The nanobody in this study covers a surface of a Hyphomonas toxin made up of an N-terminal strand and the helices beside it, where hydrophobic side chains lie among charged ones.

Toxin sequence: MNIDFSREAEADIAAINRNGIRLFGVQQAQKYATEMAEAFRFIAEYPLASPVRNELDRPVRVRLFGSHVILYEIREEVALILRIRHGHEDWSAD

Starting nanobody sequence: QVQLVESGGGLVQAEGSLRLSCLVSGDILGYFYMGWYRQAPGKQREFVARIVGGGFINYADSVRGRFTISKDNSKKTLYLQMGSLQPEDTAVYYCRLEDGGDYWGQGTQVTVSS

Structure prediction before any mutation:
């Protein structure tokens, strides 16, 4: 399945990369970016495997990688990445 | 200081091909995000293709199957191979790098005639 990114998700990716460099240095930030890419590939290959949260009146799916949570939804034949948030409280809340 | 310089634009007939290059110079940390965007006359700048998160590639629906993004880290160059070009692909094409800072090139004009 094809992946697309919201503007908010693009900004989240940039922030994760910038914070990773600042806090842990370039080599660790690159390793983390590889883990993020693997999570996107998993979503593309198995878009229905991740658990659903229905708190927003639509099925939002949740995929963990490292210390972050990818929030995405399926629209027609596209997995749209909505946000990438730190921690798991956003996918487990409510 | 980081600079991006696009090249390879020009005038091409419909169904033709072009390859854009983006040469990156300066101190770059890791190439965390590289992409191509375009702006047609009277339109907002739009996403075309990107390499995200250490190698994940995605395309806008309008170019999927026709365009290919790639990079050569040894040459510090990002590429966009554009095939099956249509008049609707006419735009200024911009290279983008996010690598601790957000950097854009000056753009290169692509014009597709019918």
């Amino acid at each position: 399945m094809n992946i697309d990114f919201s503007r908010e998700a693009e900004a989240d990716i940039a922030a994760i990369n910038r914070n990773g460099i600042r806090l842990f240095g370039v080599q660790q930030a690159q390793k983390y970016a590889t883990e993020m890419a693997e999570a996107f590939r998993f979503i593309a290959e198995y878009p229905l495997a991740s658990p659903v949260r229905n708190e927003l009146d639509r099925p939002v799916r949740v995929r963990l990688f490292g210390s972050h949570v990818i929030l995405y939804e399926i629209r027609e034949e596209v997995a749209l990445i909505l946000r990438i948030r730190h921690g798991h409280e956003d996918w487990s809340a409510d | 200081q980081v600079q991006l310089v696009e090249s390879g634009g020009g005038l091409v007939q419909a169904e033709g091909s072009l390859r854009l290059s983006c040469l990156v110079s300066g101190d770059i940390l890791g190439y965390f995000y590289m992409g191509w965007y375009r702006q047609a006359p009277g339109k907002q700048r739009e996403f075309v293709a990107r390499i995200v998160g250490g190698g994940f590639i995605n395309y806008a629906d309008s170019v999927r199957g026709r365009f290919t993004i790639s990079k050569d880290n040894s040459k510090k160059t990002l590429y966009l191979q554009m095939g099956s070009l249509q008049p609707e692909d006419t735009a200024v094409y911009y290279c983008r790098l996010e690598d601790g800072g957000d950097y854009w090139g000056q753009g290169t004009q692509v014009t597709v005639s019918s």

All structures and binding outcomes here come from computation, not measurement. Numbering is sequential along each chain and follows no antibody scheme. Replacements are always in the nanobody, and each mutant is compared with the parent sequence, the best design up to that point.

## Mutant 1: Y33Q, R50H, F56L

Problem: Is the Y33Q, R50H, F56L mutant predicted to bind more strongly than the parent sequence?

Solution: No, far more weakly. In the parent, Tyr33 grazes the toxin's Glu10, Arg50 forms a salt bridge with it, and Phe56 nestles against the toxin's Ile3, Phe5, Ala37, Phe40 and Arg41. The mutant cannot be placed reliably. Losing charge and aromatic surface could both matter, but the effects are not separated.

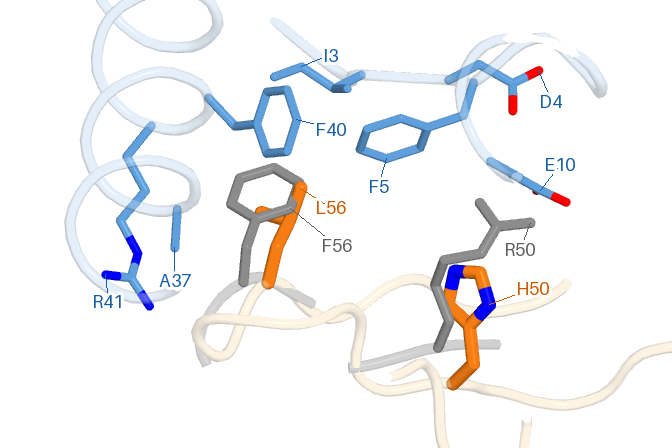
F56L and R50H near the toxin's Ile3, Phe5, Glu10 and Phe40, with old side chains gray, new ones orange and toxin residues blue. The close-ups each come from a single predicted structure, whose polar contacts are dashed; only those that persist from model to model count as bonds in the text.

## Mutant 2: L29M, F32R, N58A

Problem: Do L29M, F32R and N58A hurt predicted binding?

Solution: Yes, badly. The parent's Leu29 and Phe32 share the toxin's Ile21 and Val26, while Asn58 rests on its Phe5. No dependable binding mode remains. Arginine may suit that hydrophobic patch poorly, though any of the replacements could be responsible.

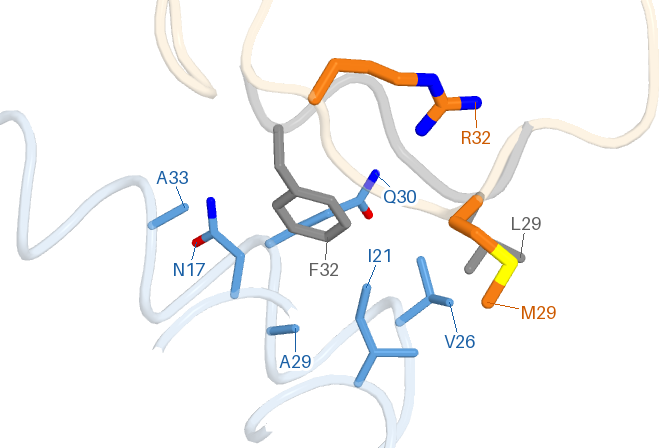
F32R and L29M, laid onto the parent's pose, near the toxin's Asn17, Ile21 and Val26.

## Mutant 3: G30N

Problem: How would G30N change predicted engagement with the toxin?

Solution: It weakens engagement greatly, leaving the pose uncertain. Gly30 only brushes the toxin's Gln30, so contacts explain little. CDR1 may need a backbone shape that glycine adopts most easily.

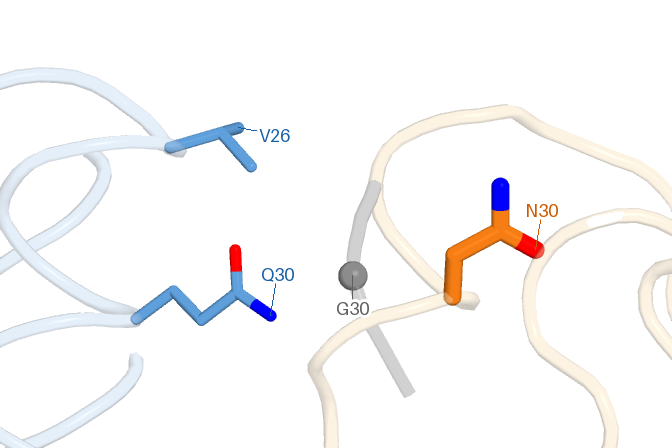
G30N beside the toxin's Val26 and Gln30.

## Mutant 4: R50N

Problem: Is the R50N mutant expected to be a stronger binder than the parent?

Solution: No, much weaker. Arg50 in CDR2 lies against the toxin's Glu10 and pairs with its charge, whereas the mutant finds no convincing pose. Asparagine is short and neutral, suggesting that this acidic spot calls for reach and positive charge.

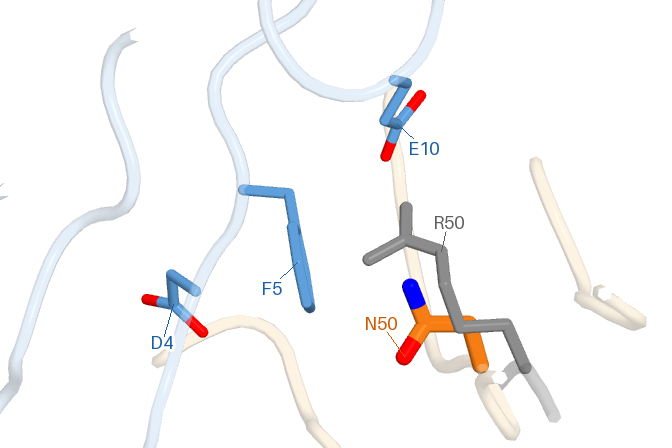
R50N near the toxin's Asp4, Phe5 and Glu10.

## Mutant 5: G54R

Problem: Does G54R hurt the nanobody's modelled binding?

Solution: Yes, severely, and the complex becomes ill defined. Gly54 skims the toxin's Ala33 and Ala37. Such small residues let a loop approach the helix closely, probably leaving no room for arginine.

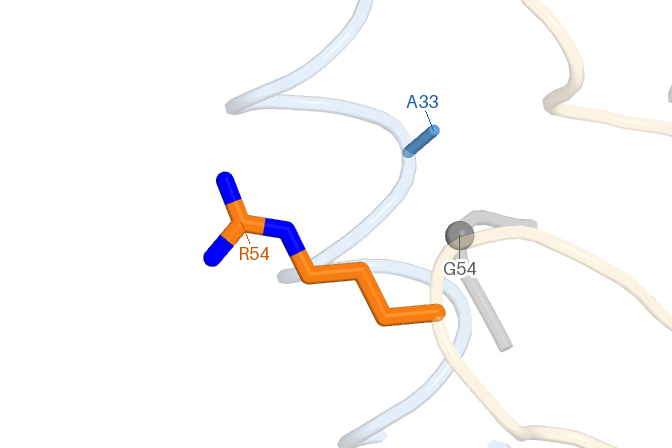
G54R, laid onto the parent's pose, beside the toxin's Ala33.

## Mutant 6: R50M, G53Y, G55A

Problem: How would R50M, G53Y and G55A change computed engagement?

Solution: They weaken it sharply, with no trustworthy pose. Methionine cannot keep Arg50's salt bridge to the toxin's Glu10. Gly53 lies lightly against the toxin's Ala33, Thr34 and Ala37, and Gly55 against its Arg41, so crowding may add to the loss.

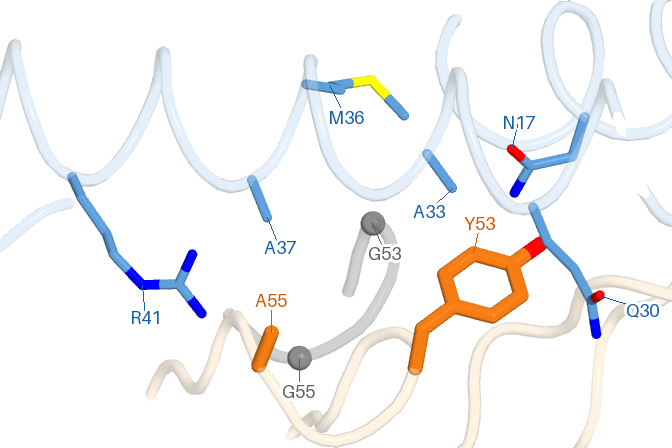
G53Y and G55A, laid onto the parent's pose, near the toxin's Ala33, Met36, Ala37 and Arg41.

## Mutant 7: G30Y, R50P, G53L, G54V

Problem: Do G30Y, R50P, G53L and G54V make a stronger predicted binder?

Solution: No, a far weaker one whose placement is unresolved. Larger residues replace glycines that skirt the toxin's helix from Gln30 to Ala37, and proline removes the charge facing its Glu10. Other replacements at positions 30, 50 and 54 each fare poorly alone, so several causes are plausible.

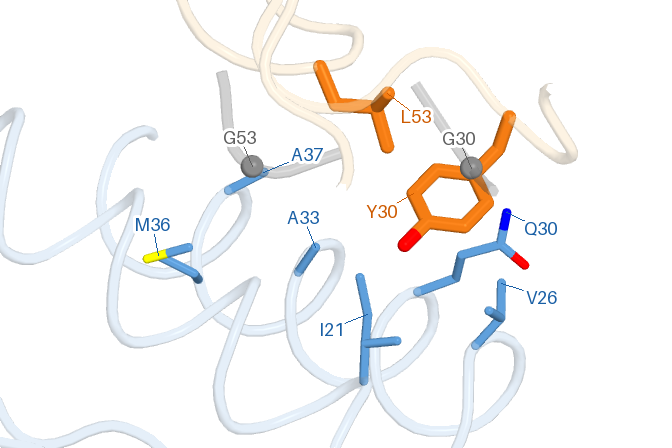
G53L and G30Y, laid onto the parent's pose, near the toxin's Val26, Gln30, Ala33 and Ala37.

## Mutant 8: G53A, F56Q, R96D

Problem: Do G53A, F56Q and R96D hurt expected binding?

Solution: Yes, heavily, and no credible pose emerges. Alanine adds a methyl group near the toxin's Ala33, while glutamine removes the ring covering its Phe5 and Phe40. In CDR3, Arg96's salt bridge to the toxin's Glu10 gives way to a like charge that could repel it. The blame cannot be divided.

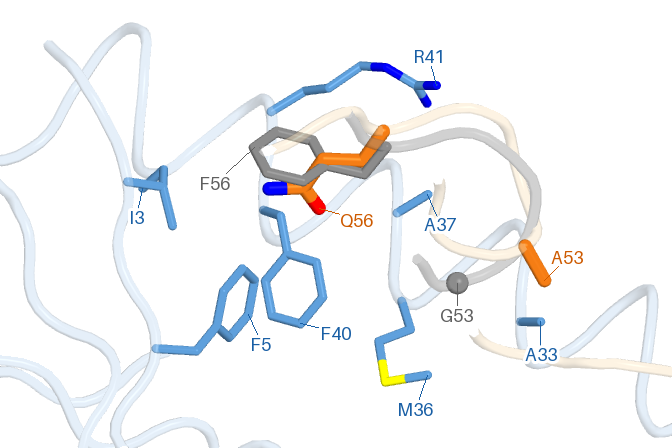
F56Q and G53A, laid onto the parent's pose, near the toxin's Phe5, Ala37 and Phe40.

## Mutant 9: Y31F, F32Y, G55D

Problem: How would Y31F, F32Y and G55D change modelled engagement?

Solution: They strengthen it greatly, and this mutant becomes the parent sequence. Position 31 makes no lasting contact before or after. Tyr32 keeps the toxin's Asn17, Gln30 and Ala33 but leaves its Ile21, Val26 and Ala29. Where Gly55 merely grazed the toxin's Arg41, Asp55 forms a salt bridge and a backbone hydrogen bond.

The nanobody also shifts. Leu29 moves to the toxin's Arg18, and Tyr33 packs against and hydrogen-bonds to its Glu10, which loses the bridge to Arg50. The gain may reflect this new seating, and no single replacement can be credited.

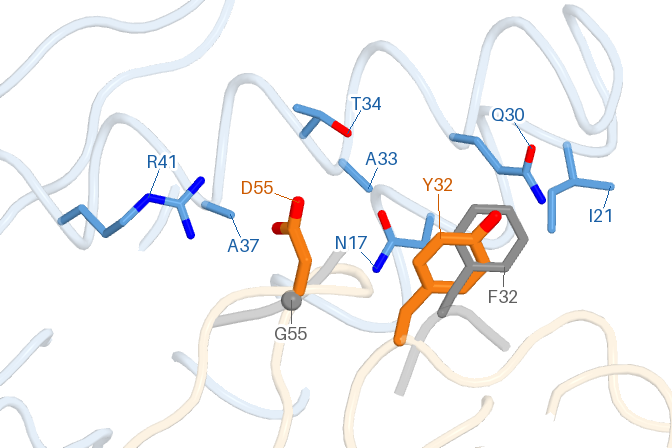
F32Y and G55D near the toxin's Asn17, Gln30, Ala33 and Arg41.

## Mutant 10: G100D

Problem: Is the G100D mutant a stronger predicted binder than the new parent?

Solution: No, weaker. Gly100 brushes the toxin's Ala14 and Arg18, and Asp100 only brushes Arg18. The neighboring Asp99 loses its salt bridge to that arginine, so in this setting the added acid seems to disturb an existing pair without replacing it.

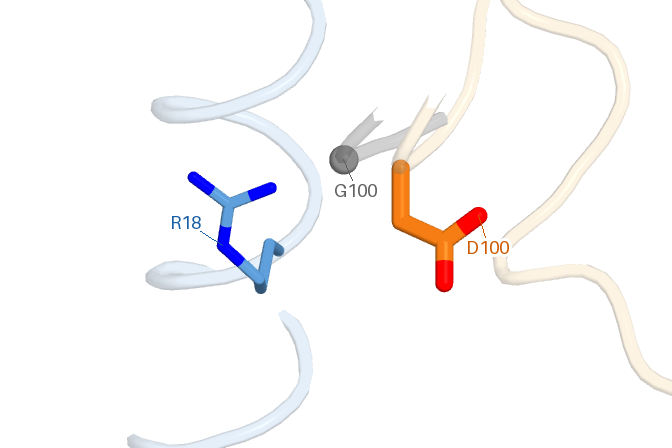
G100D beside the toxin's Arg18.

## Mutant 11: E98V

Problem: Does E98V hurt computed binding?

Solution: No, it helps, and is carried forward. Glu98 bridges to the toxin's Arg7 and rests on its Ala14, whereas Val98 touches Glu10 and Ala14 lightly. The nanobody's Asp102 takes over Arg7, and Asp99 settles against the toxin's Arg18. Valine may thus remove an acid from beside Glu10 without leaving Arg7 unpaired.

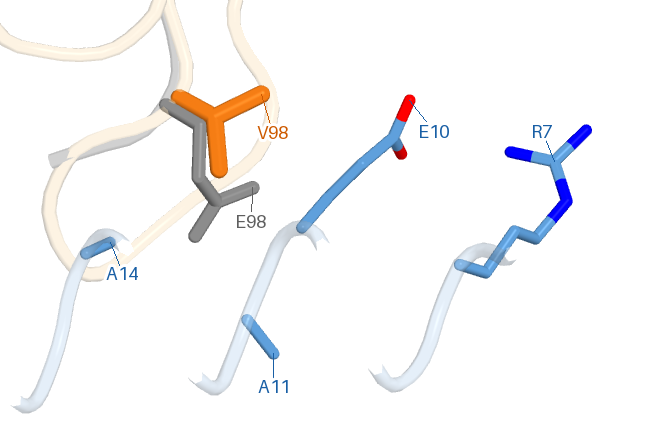
E98V among the toxin's Arg7, Glu10, Ala11 and Ala14.

## Mutant 12: Y33D

Problem: How would Y33D change expected engagement?

Solution: It weakens engagement drastically. Tyr33 fits against the toxin's Phe5, Glu10 and Ile13 and hydrogen-bonds to Glu10. With aspartate, the nanobody has no reliable position, probably because hydrophobic packing is lost and one acid faces another.

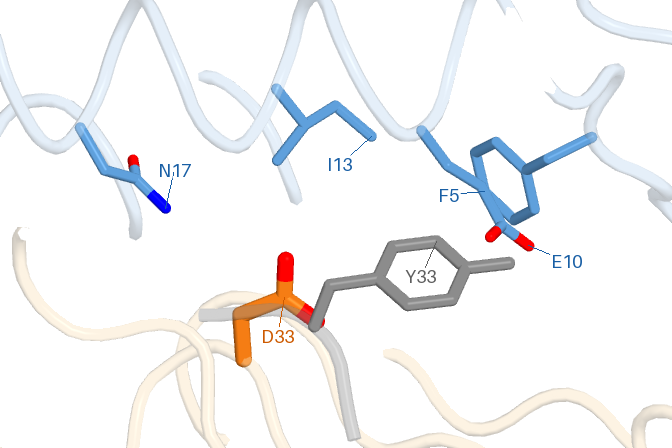
Y33D near the toxin's Phe5, Glu10 and Ile13.

## Mutant 13: Y33S, F56H, G100N

Problem: Is the Y33S, F56H, G100N mutant predicted to outbind the parent?

Solution: No, it is far weaker. Ser33 scarcely reaches the toxin's Glu10, and His56 keeps only Ile3 from Phe56's hydrophobic patch. In a shifted pose, Asn100 meets the toxin's Asn17, Arg18 and Ile21, and Arg50 regains Glu10. These gains apparently cannot offset the lost packing.

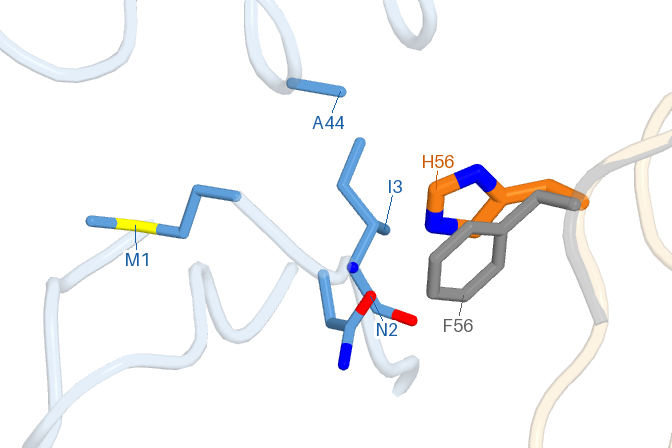
F56H, with the parent laid onto the new pose, near the toxin's Met1, Ile3 and Ala44.

## Mutant 14: R50K, D55N, Y59R

Problem: Do R50K, D55N and Y59R hurt predicted binding?

Solution: Yes, they do. Lys50 preserves Arg50's current contacts, a salt bridge to the toxin's Asp4 and packing against its Phe5. Asn55 still hydrogen-bonds to the toxin's Arg41 but lacks the charge pairing, and Arg59 drops Tyr59's faint contact with the toxin's Asn2. These modest changes do not identify a cause.

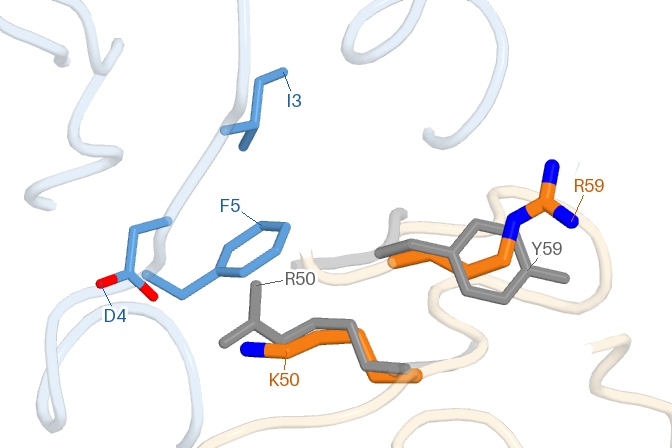
R50K and Y59R near the toxin's Ile3, Asp4 and Phe5.

## Mutant 15: Y33P

Problem: How would Y33P change modelled engagement?

Solution: It weakens engagement. Proline retains the toxin's Glu10 and Ile13 and adds Ala14, but gives up Phe5 and the hydrogen bond. Phe31 gains the toxin's Asn17 and Ile21, while Leu29, Tyr32 and Asp99 lose packing. A nonpolar ring seems to do part of tyrosine's job, which may explain a milder loss than with aspartate.

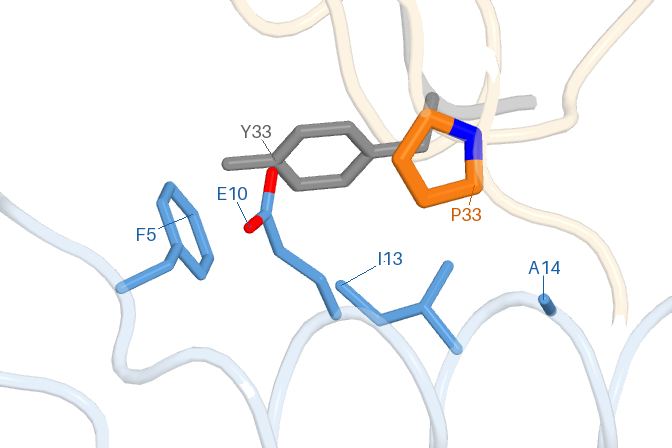
Y33P near the toxin's Phe5, Glu10, Ile13 and Ala14.

## Mutant 16: F56Y, Y59K, G100W

Problem: Do F56Y, Y59K and G100W give a stronger computed binder?

Solution: No, a weaker one. The pose moves, and Tyr56 leaves the toxin's Phe5, Ala37, Phe40 and Arg41, keeping Ile3, touching Ala44 and hydrogen-bonding to the Met1 backbone. Lys59 makes no persistent contact, while Trp100 spreads over the toxin's Asn17, Arg18 and Ile21. The hydroxyl may suit Phe56's site poorly, although tryptophan could also drive the shift.

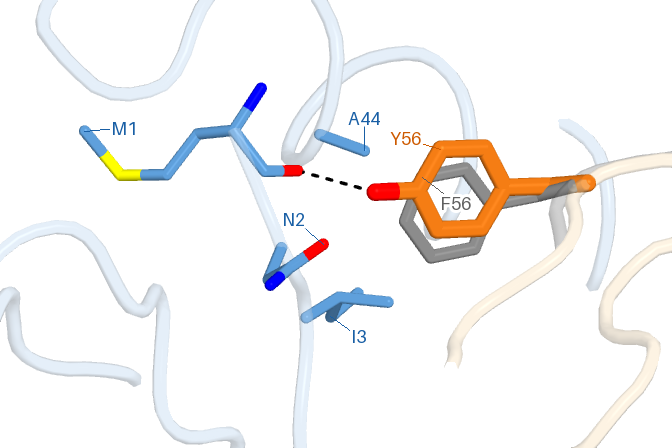
F56Y, with the parent laid onto the new pose, near the toxin's Met1, Ile3 and Ala44.

## Mutant 17: L29G, G53A, D55G, G100D

Problem: Do L29G, G53A, D55G and G100D hurt expected binding?

Solution: No, they help, and all are kept. Gly29 gives up Leu29's contact with the toxin's Arg18, and Tyr32 moves onto that arginine and Ala14. Ala53 lightly touches the toxin's Asn17, Ala33, Met36 and Ala37. Gly55 loses the salt bridge to the toxin's Arg41 but keeps the backbone hydrogen bond, and Asp100 only grazes Arg18.

The contacts do not reveal which replacement helps. G100D is unfavorable alone in an earlier parent, so it may depend on context or be outweighed here.

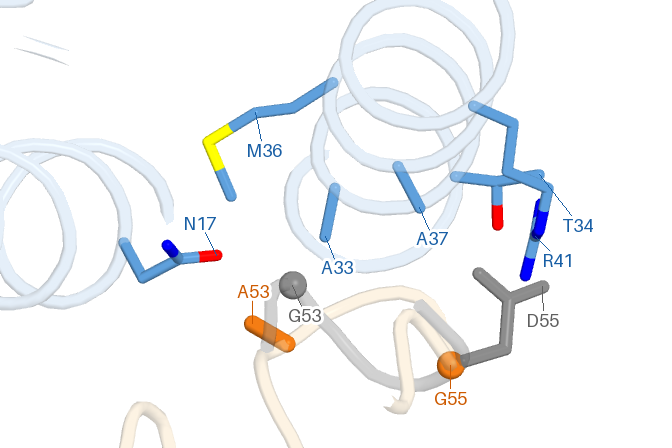
D55G and G53A near the toxin's Ala33, Met36, Ala37 and Arg41.

## The final design

Mutant 17 is the best design overall, with a confidently modelled interface and far better predicted binding than the start. It carries L29G, Y31F, F32Y, G53A, E98V and G100D.

Final nanobody sequence: QVQLVESGGGLVQAEGSLRLSCLVSGDIGGFYYMGWYRQAPGKQREFVARIVAGGFINYADSVRGRFTISKDNSKKTLYLQMGSLQPEDTAVYYCRLVDDGDYWGQGTQVTVSS

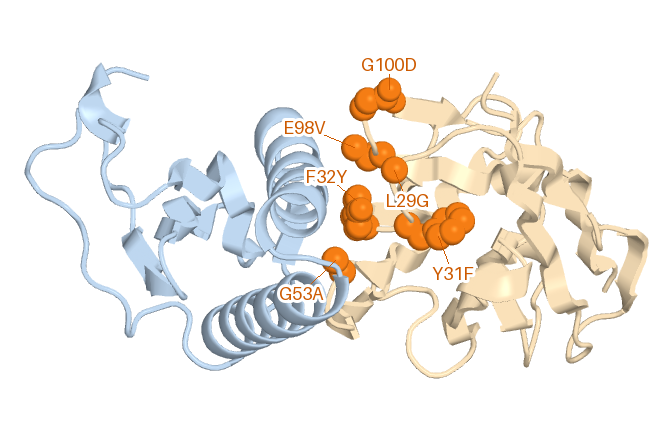
The final complex, with the toxin pale blue, the nanobody pale orange and side chains that differ from the start as orange spheres.

## What the toxin wants

The predictions favor aromatic residues at the center of the interface: Phe56 against the toxin's Ile3, Phe5, Ala37, Phe40 and Arg41, and Tyr33 against its Phe5 and Ile13 with a hydrogen bond to Glu10. Val52 adds hydrophobic packing, and Tyr32 covers the toxin's helix from Ala14 to Ile21.

Around these, they favor complementary charges: the nanobody's Arg50 and Arg96 opposite the toxin's Asp4 and Glu10, and its Asp99 and Asp102 opposite Arg18 and Arg7. Valine is preferred to glutamate at position 98, and position 55 can hold the toxin's Arg41 through its backbone alone.

The predictions argue against replacing Tyr33 or the glycines at 30 and 54, and against removing the positive charge at 50. Replacing Phe56 or going beyond alanine at 53 also looks unfavorable, though that evidence comes only from combined replacements.